# A nanobody against a NUDIX domain-containing protein, side chain by side chain

The surface this nanobody covers includes a helix bearing methionine, tryptophan and glutamate side chains, along with neighbouring loops rich in charged residues. It belongs to a NUDIX domain-containing protein from Alphaproteobacteria.

Target sequence: MNVTTKPNGVLTRALEYLRPAFVQAAALCLREGPRGLEVMLVKTFRRRHWITPKGWPMKDMTLAEAAAMEAWEEAGVRGRLHPEPVGAFTYTKLKKSGLPVQCRPHVFRIDVETVAEDYPEADRRERQWFPLPEAIEAVHNPDLKAMLRQL

Starting nanobody: EVQLVESGGGLVQPGGSLRLSCAASGRTGNIRFLAWYRQAPGKGRELVAGIHSSGSTNYADSVKGRFTISRDNAKNTLYLQMNSLRPEDTAVYYCVAFTLEPVSPGSKTYRFPFYWGQGTLVTVSS

Structure prediction before any mutation:
Amino acid sequence: MNVTTKPNGVLTRALEYLRPAFVQAAALCLREGPRGLEVMLVKTFRRRHWITPKGWPMKDMTLAEAAAMEAWEEAGVRGRLHPEPVGAFTYTKLKKSGLPVQCRPHVFRIDVETVAEDYPEADRRERQWFPLPEAIEAVHNPDLKAMLRQL
Amino acid sequence: EVQLVESGGGLVQPGGSLRLSCAASGRTGNIRFLAWYRQAPGKGRELVAGIHSSGSTNYADSVKGRFTISRDNAKNTLYLQMNSLRPEDTAVYYCVAFTLEPVSPGSKTYRFPFYWGQGTLVTVSS
């Protein structure tokens, strides 16, 4: 029997959850410091989790270029961009409707050369350098933890 | 090395219009994205509008339908036409260039410097 249930039912939500993850770009911002390899992380607004700078693809930009834009906008980072992704992670985001969707940022390495104090999100987003072992413990996302362990 | 010089700011009444210009000079061939950012008093800088080297445009939701970004490639000049101005549009407006340059000839690794102009003040007051 073909079930023609109302669109906002449990079946509709289940099918939306099974959709492929939305593509994003993220920046793995690295430097060599006195404490060894260090990672620049930023804090999410709502959940207050430490994560890489990340954001949506931009039309006609590569994902690597989008990652560089987000590194600057969210963390004030400039440096050398590697165009091949180092990996990806997946996280769940709530849409305005309250529906969960999956997002999959592809992660691009940036060797940091400068860090600005005056940058777009300086007044509203926390950033911090972490030595790599501390960065692994600080991030919430398991895929991102695993990626950091490979460094 | 890219130099950016903004002009066209000023005092305008709500509902009015202004046209901002940004002249780009130097090594402009590596520019991938030109944009207007703005900074209101006590706030961070936010993207207002951008135009990619392909011609694709992006707008902040707060300005869609009111602002138009464009560029004149022959003059290396970026424009922002601002219509239906509101007091909350009061800010210093910055021209920004995002460039992509190989670290060395043949390198697959790129530098991505951002260049800022000095800004131009737009004041919208009733």

Numbering is sequential along each chain and follows no antibody scheme. At the start, the binder's CDR1 and CDR2 lie around target residues M58 to M69, CDR3 reaches from the helix to the target's R78 to H82 loop, and the framework meets target W72, E73, D118 and P120.

All structures and outcomes here are computed, and none has been confirmed by experiment. Each round makes replacements in the parent sequence, meaning the best design so far, and is judged against it.

## CDR3 and the CDR1 and CDR2 flank

Round 1 makes two replacements in CDR3, Y110L/F112N, and is predicted to be severely damaging. In the parent sequence, binder Y110 shares a backbone hydrogen bond with target L81, while F112 nestles among target A68, I110 and R78 to L81. The variant cannot be placed on the target with confidence. A small polar amide seems a poor substitute for that enclosed ring, though the two replacements are not separated here.

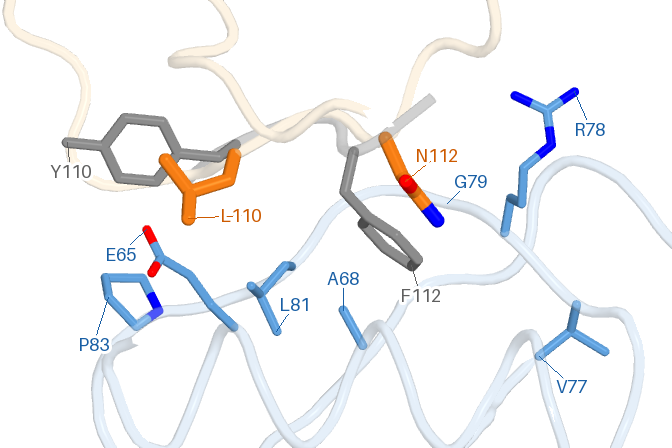
Y110L/F112N near target A68, G79 and L81, with old side chains in gray, new ones in orange and target residues in blue. Here and below, any dashes link polar atoms that lie close in one sampled model; only those that persist from model to model count as bonds in the text.

Round 2 tries T109V, also in CDR3, which outperforms the parent sequence in silico by a wide margin. Threonine touches target H82, whereas valine lies against both R80 and H82. Exchanging a hydroxyl for a methyl probably suits the histidine ring and the arginine's hydrocarbon stem. Elsewhere, binder W116 gains target P120 and binder F33 loses target M61. T109V is carried forward.

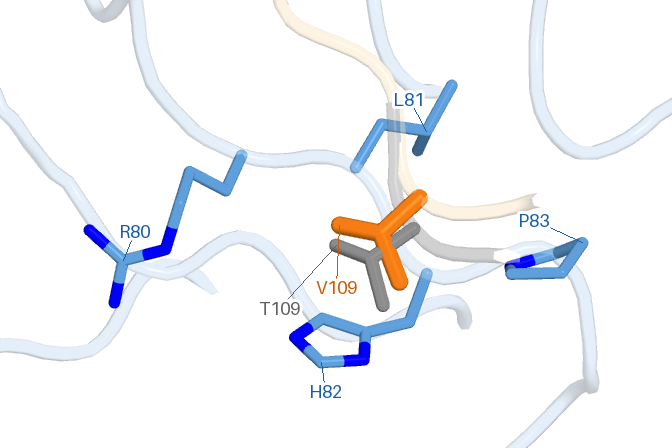
T109V beside target R80, L81, H82 and P83.

Round 3 combines CDR2 and CDR3 replacements in S56A/K108G, which is predicted to bind much more weakly. Alanine stays against target K59 and D60 but cannot make serine's hydrogen bond to D60. Binder position 108 only grazes target L81 and P83, before and after. The missing hydroxyl could be responsible, as could a loop loosened by glycine.

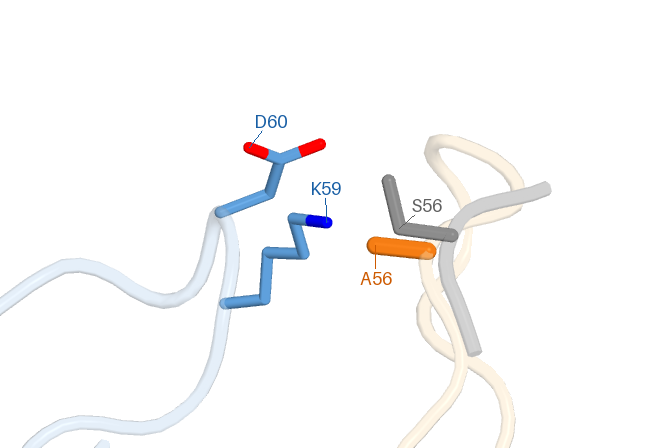
S56A next to target K59 and D60.

In round 4, R32K/F112S underperforms badly in silico. The parent sequence has a salt bridge from CDR1 residue R32 to target E65, as well as the F112 ring seated by target A68 and L81. No reliable binding arrangement emerges for the variant. Lysine keeps the charge while serine discards the ring, so suspicion falls on F112S, without proof.

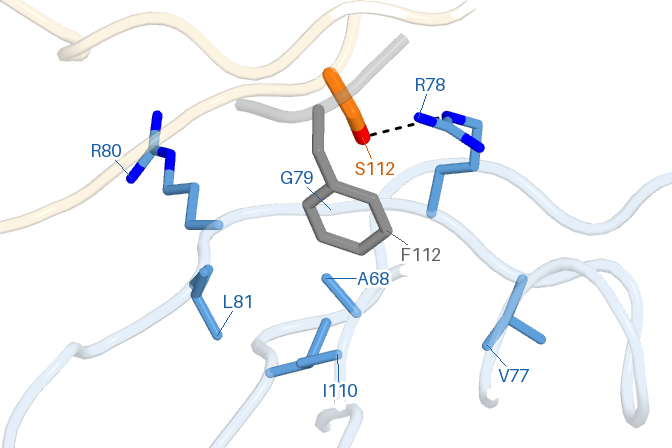
F112S among target A68, R78, G79, L81 and I110.

Round 5 changes two CDR3 neighbours with V109I/Y110K, and the pair is predicted to be harmful. Isoleucine still meets target R80 and H82, and lysine keeps the backbone hydrogen bond to target L81, so the local contacts do not explain the result. Farther away, binder R45 and W116 both stop resting against target P120.

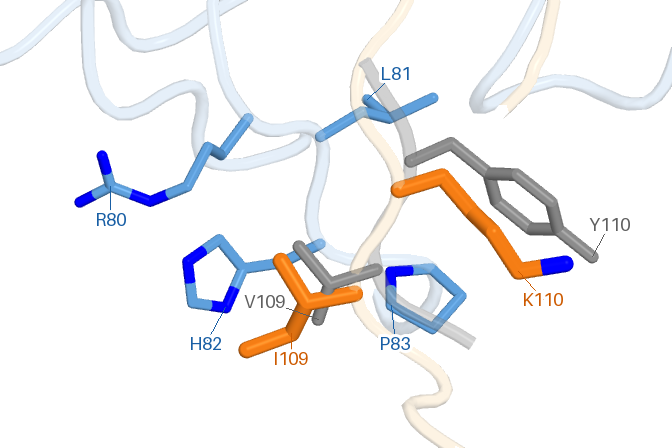
V109I/Y110K along target R80 to P83.

## The aromatic side chains facing the helix

Round 6 introduces F114R in CDR3 and is predicted to be highly damaging. Phenylalanine covers target M69 and W72. Arginine instead forms a salt bridge with target D118 and sits close to the like charge of target R78. The binder shifts, losing its Y37 hydrogen bond to target E73 and its R45 salt bridge to D118. The new ion pair apparently cannot repay the loss of a hydrophobic patch and the disturbance around it.

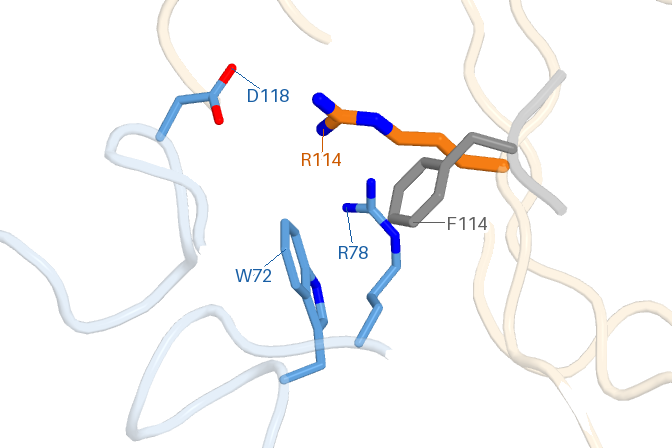
F114R with target W72, R78 and D118, the old binder laid onto the new pose.

Round 7 tests F112L alone, and the variant is predicted to bind far more weakly. Where phenylalanine fits between target A68, R78, G79, L81 and I110, leucine yields no trustworthy model of the complex. This isolates binder position 112 and suggests that being hydrophobic is not enough: the site seems to need the flat shape and reach of the ring.

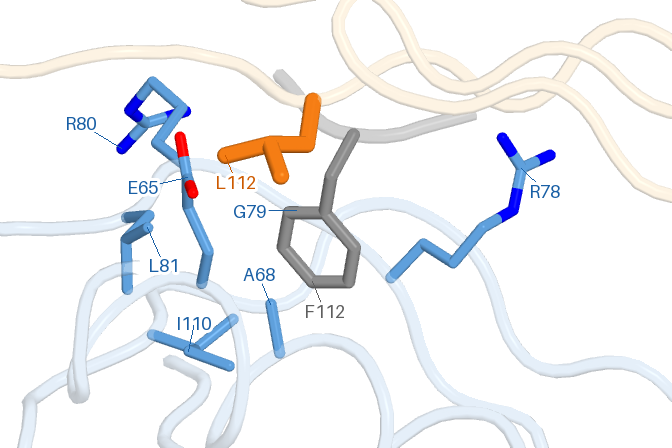
F112L surrounded by target A68, G79, L81 and I110.

With F33Q in CDR1, round 8 underperforms the parent sequence in silico. The ring spans target M58 and M69, while glutamine touches only target M61. Binder R45 and W116 also lose their packing against target P120. Methionine's polarizable sulfur and flexible chain pair well with aromatic faces, which may be why an amide serves less well.

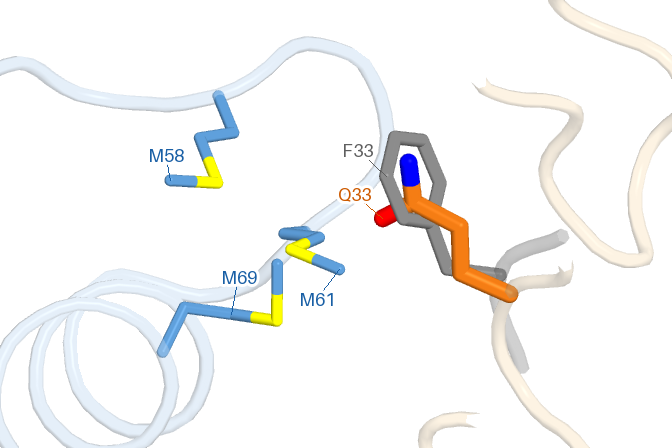
F33Q facing target M58, M61 and M69.

Round 9 applies F98G/L100I to CDR3 and is predicted to be damaging. Binder F98 lies across target M61, A68 and M69, but glycine holds no lasting contact. Position 100 meets target E65 with either side chain. The binder settles differently, and its framework gives up the hydrogen bond to target E73 and the salt bridge to target D118. A gap left by the ring is the likelier cause, although neither replacement is tested alone.

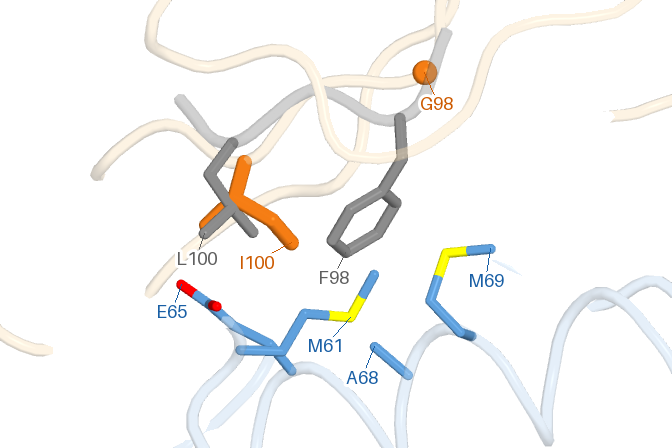
F98G/L100I against target M61, E65, A68 and M69.

## CDR2 and CDR3 against the target's loops

Round 10 pairs a CDR2 replacement with one in CDR3, H52L/V109I, and is predicted to be advantageous. Leucine gives up histidine's hydrogen bond to the backbone of target D60, stays against that residue and adds target M61. Isoleucine keeps valine's partners, target R80 and H82. Elsewhere, binder G44 gains a backbone hydrogen bond to target D123, while binder R45 and F98 lose packing with target P120 and M61, respectively. A nonpolar match between leucine and methionine is plausible, but the credit belongs to the pair. Both enter the parent sequence.

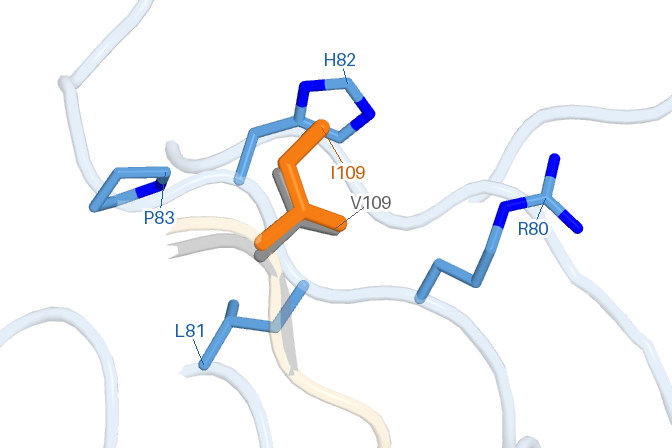
V109I alongside target R80, L81, H82 and P83.

In round 11, the CDR2 replacement N58R is predicted to make the nanobody bind more weakly. Arginine retains asparagine's contact with target M58 and adds a salt bridge to target E73, but binder R45 loses its backbone hydrogen bond with target P120. Charged groups must shed water to pair up, so the bridge may earn too little to offset that loss.

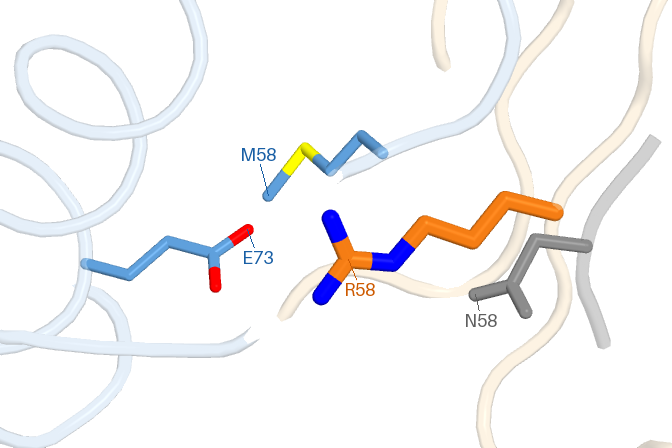
N58R on the binder, with target M58 and E73.

Round 12 makes F112W in CDR3, which is predicted to be very harmful. Tryptophan keeps target A68 and reaches W72, but lets go of target R78, G79, L81 and I110. Binder F98 and F114 also lose target A68 and M69, respectively. The double ring seems too large for the site. Taken with leucine's result, this points to a requirement for phenylalanine's particular size and shape.

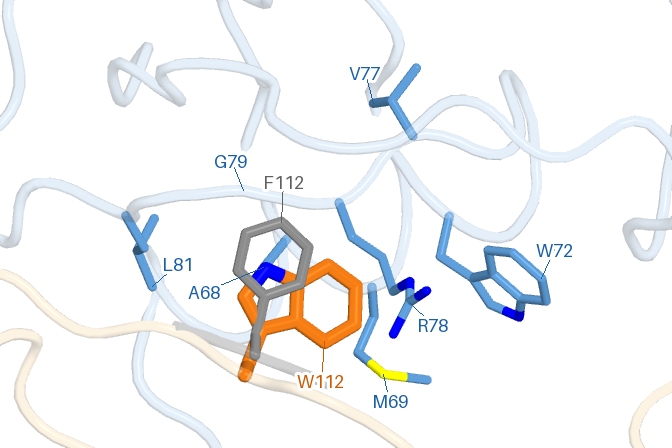
F112W amid target A68, W72, R78, G79 and L81.

Round 13 places S54H in CDR2, and it underperforms in silico. Serine sits against target D60 and hydrogen bonds to it, while histidine hardly reaches it. A compact hydroxyl is probably easier to aim at this aspartate than a bulky imidazole.

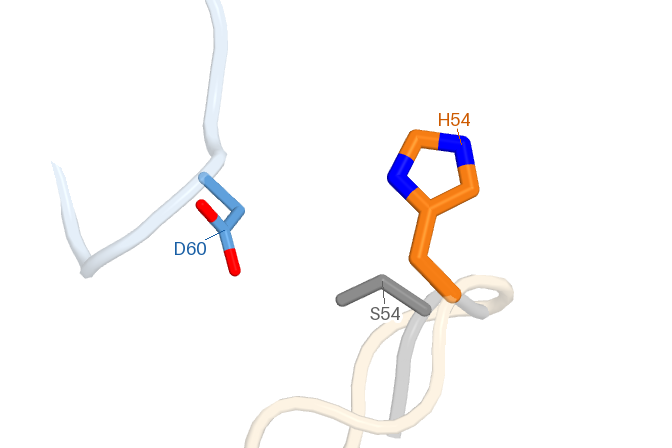
S54H close to target D60.

Round 14 revisits CDR2 with L52F, and the design is predicted to bind much more weakly. Leucine contacts target D60 and M61. Phenylalanine keeps M61 but trades D60 for target M58, and binder F98 regains M61. These contacts do not explain so large a drop, though the larger ring may fit awkwardly against the target loop.

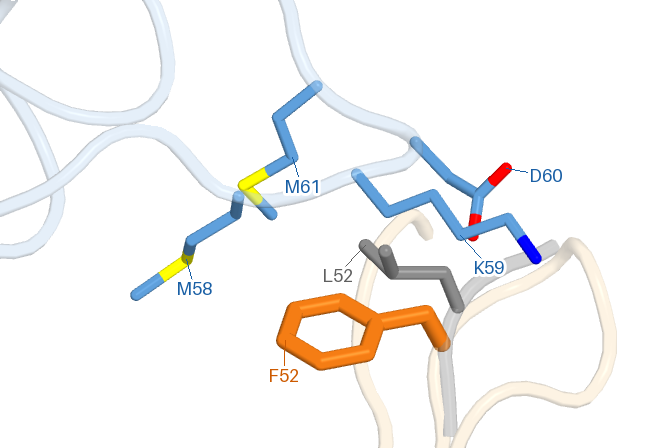
L52F beside target M58, K59, D60 and M61.

## The rim of the interface

Round 15 brings P113D into CDR3 and is predicted to be strongly advantageous. Proline merely brushes target R78, whereas aspartate lies against it and forms a salt bridge. Binder F33, Y37 and R45 also gain packing with target M61, W72 and P120, respectively, although backbone hydrogen bonds from binder G44 and F114 disappear. The likely benefit is an opposite charge for the arginine at a position that contributed little, perhaps helped by a freer backbone. P113D joins the parent sequence.

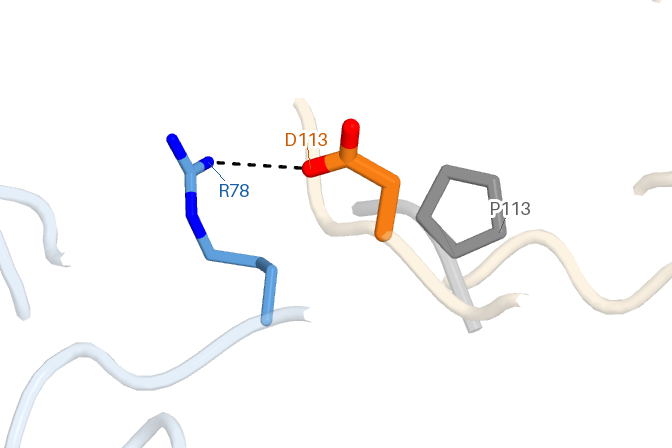
P113D next to target R78.

Round 16 tries R32Y in CDR1, which is predicted to be tolerated, with essentially no change. Arginine offers a salt bridge to target E65 and a hydrogen bond to the backbone of target D60. Tyrosine hydrogen bonds to E65 and leans on both it and target M61. The two sets of interactions appear to balance, and R32 stays.

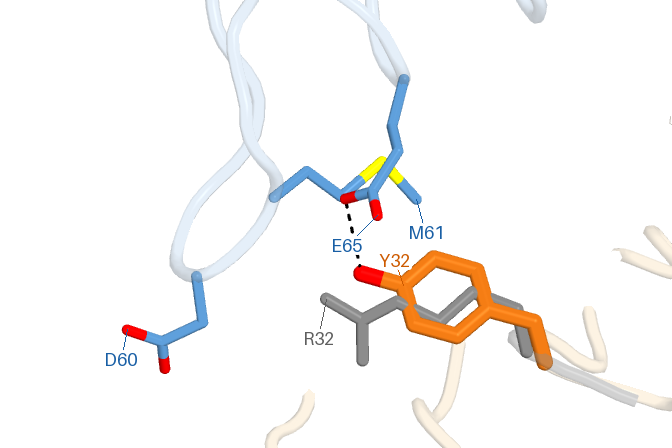
R32Y near target D60, M61 and E65.

In round 17, the CDR3 replacement K108V performs about level with the parent sequence in silico. Lysine skims target L81 and P83, while valine makes firmer contact with P83. That small patch at the edge presumably adds little, and the replacement is not kept.

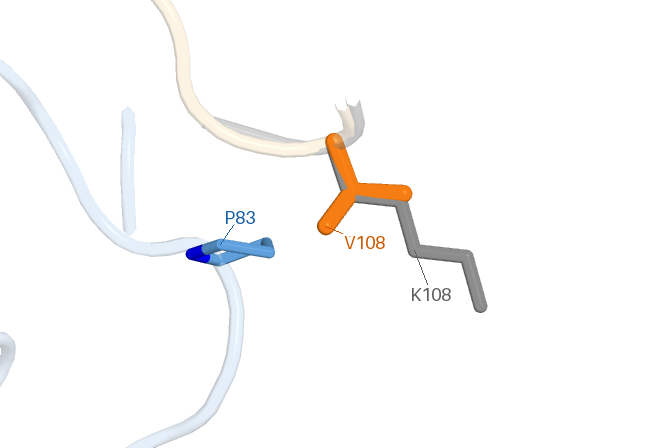
K108V beside target P83.

Round 18 makes T57S in CDR2 and is predicted to be harmless, though without benefit. Threonine has only a glancing contact with target K59, and serine has no persistent partner, so the lost methyl seems unimportant. The parent sequence retains T57.

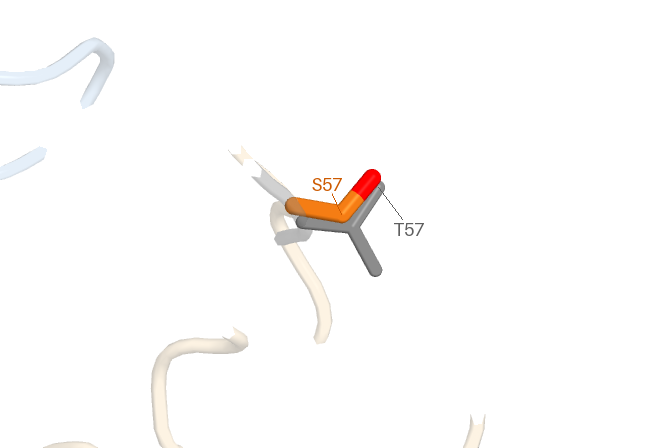
T57S, with no target residue near enough to be drawn.

## The whole interface

The best design overall carries H52L, T109I (by way of valine) and P113D. It far outperforms the starting nanobody in silico, and its interface is predicted with confidence.

Final sequence: EVQLVESGGGLVQPGGSLRLSCAASGRTGNIRFLAWYRQAPGKGRELVAGILSSGSTNYADSVKGRFTISRDNAKNTLYLQMNSLRPEDTAVYYCVAFTLEPVSPGSKIYRFDFYWGQGTLVTVSS

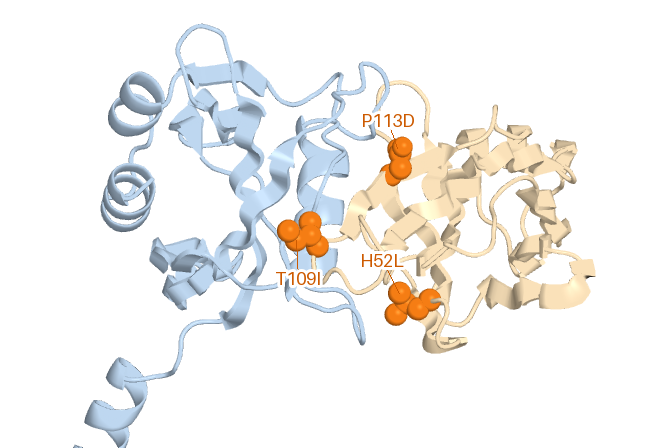
The final complex, with the target in pale blue, the binder in pale orange and side chains that differ from the start as orange spheres.

For this target, the predictions favor an aromatic centre over the helix and nearby methionines. The clearest requirement is phenylalanine at binder position 112, between target A68, G79, L81 and I110, where neither leucine nor tryptophan substitutes. They also favor keeping binder F114 over target M69 and W72, binder F33 among the methionines, and probably binder F98. Beside these, framework residues Y37, R45 and W116 cover target W72, E73, D118 and P120, though none is varied directly.

Around that centre, the predictions favor a branched nonpolar residue at binder position 109 against target R80 and H82, and aspartate at 113 facing target R78. Serines at binder positions 54 and probably 56 suit target D60, and leucine at 52 is favored in company with I109. Binder positions 32, 57 and 108 each accept at least one alternative.

The changes to avoid are stripping or resizing the central rings, putting phenylalanine at binder position 52 or histidine at 54, and introducing arginine at 58 or 114. Both arginines make modelled salt bridges and still underperform, so a new charge looks most promising where it finds a partner while leaving the aromatic centre and the binder's overall placement intact.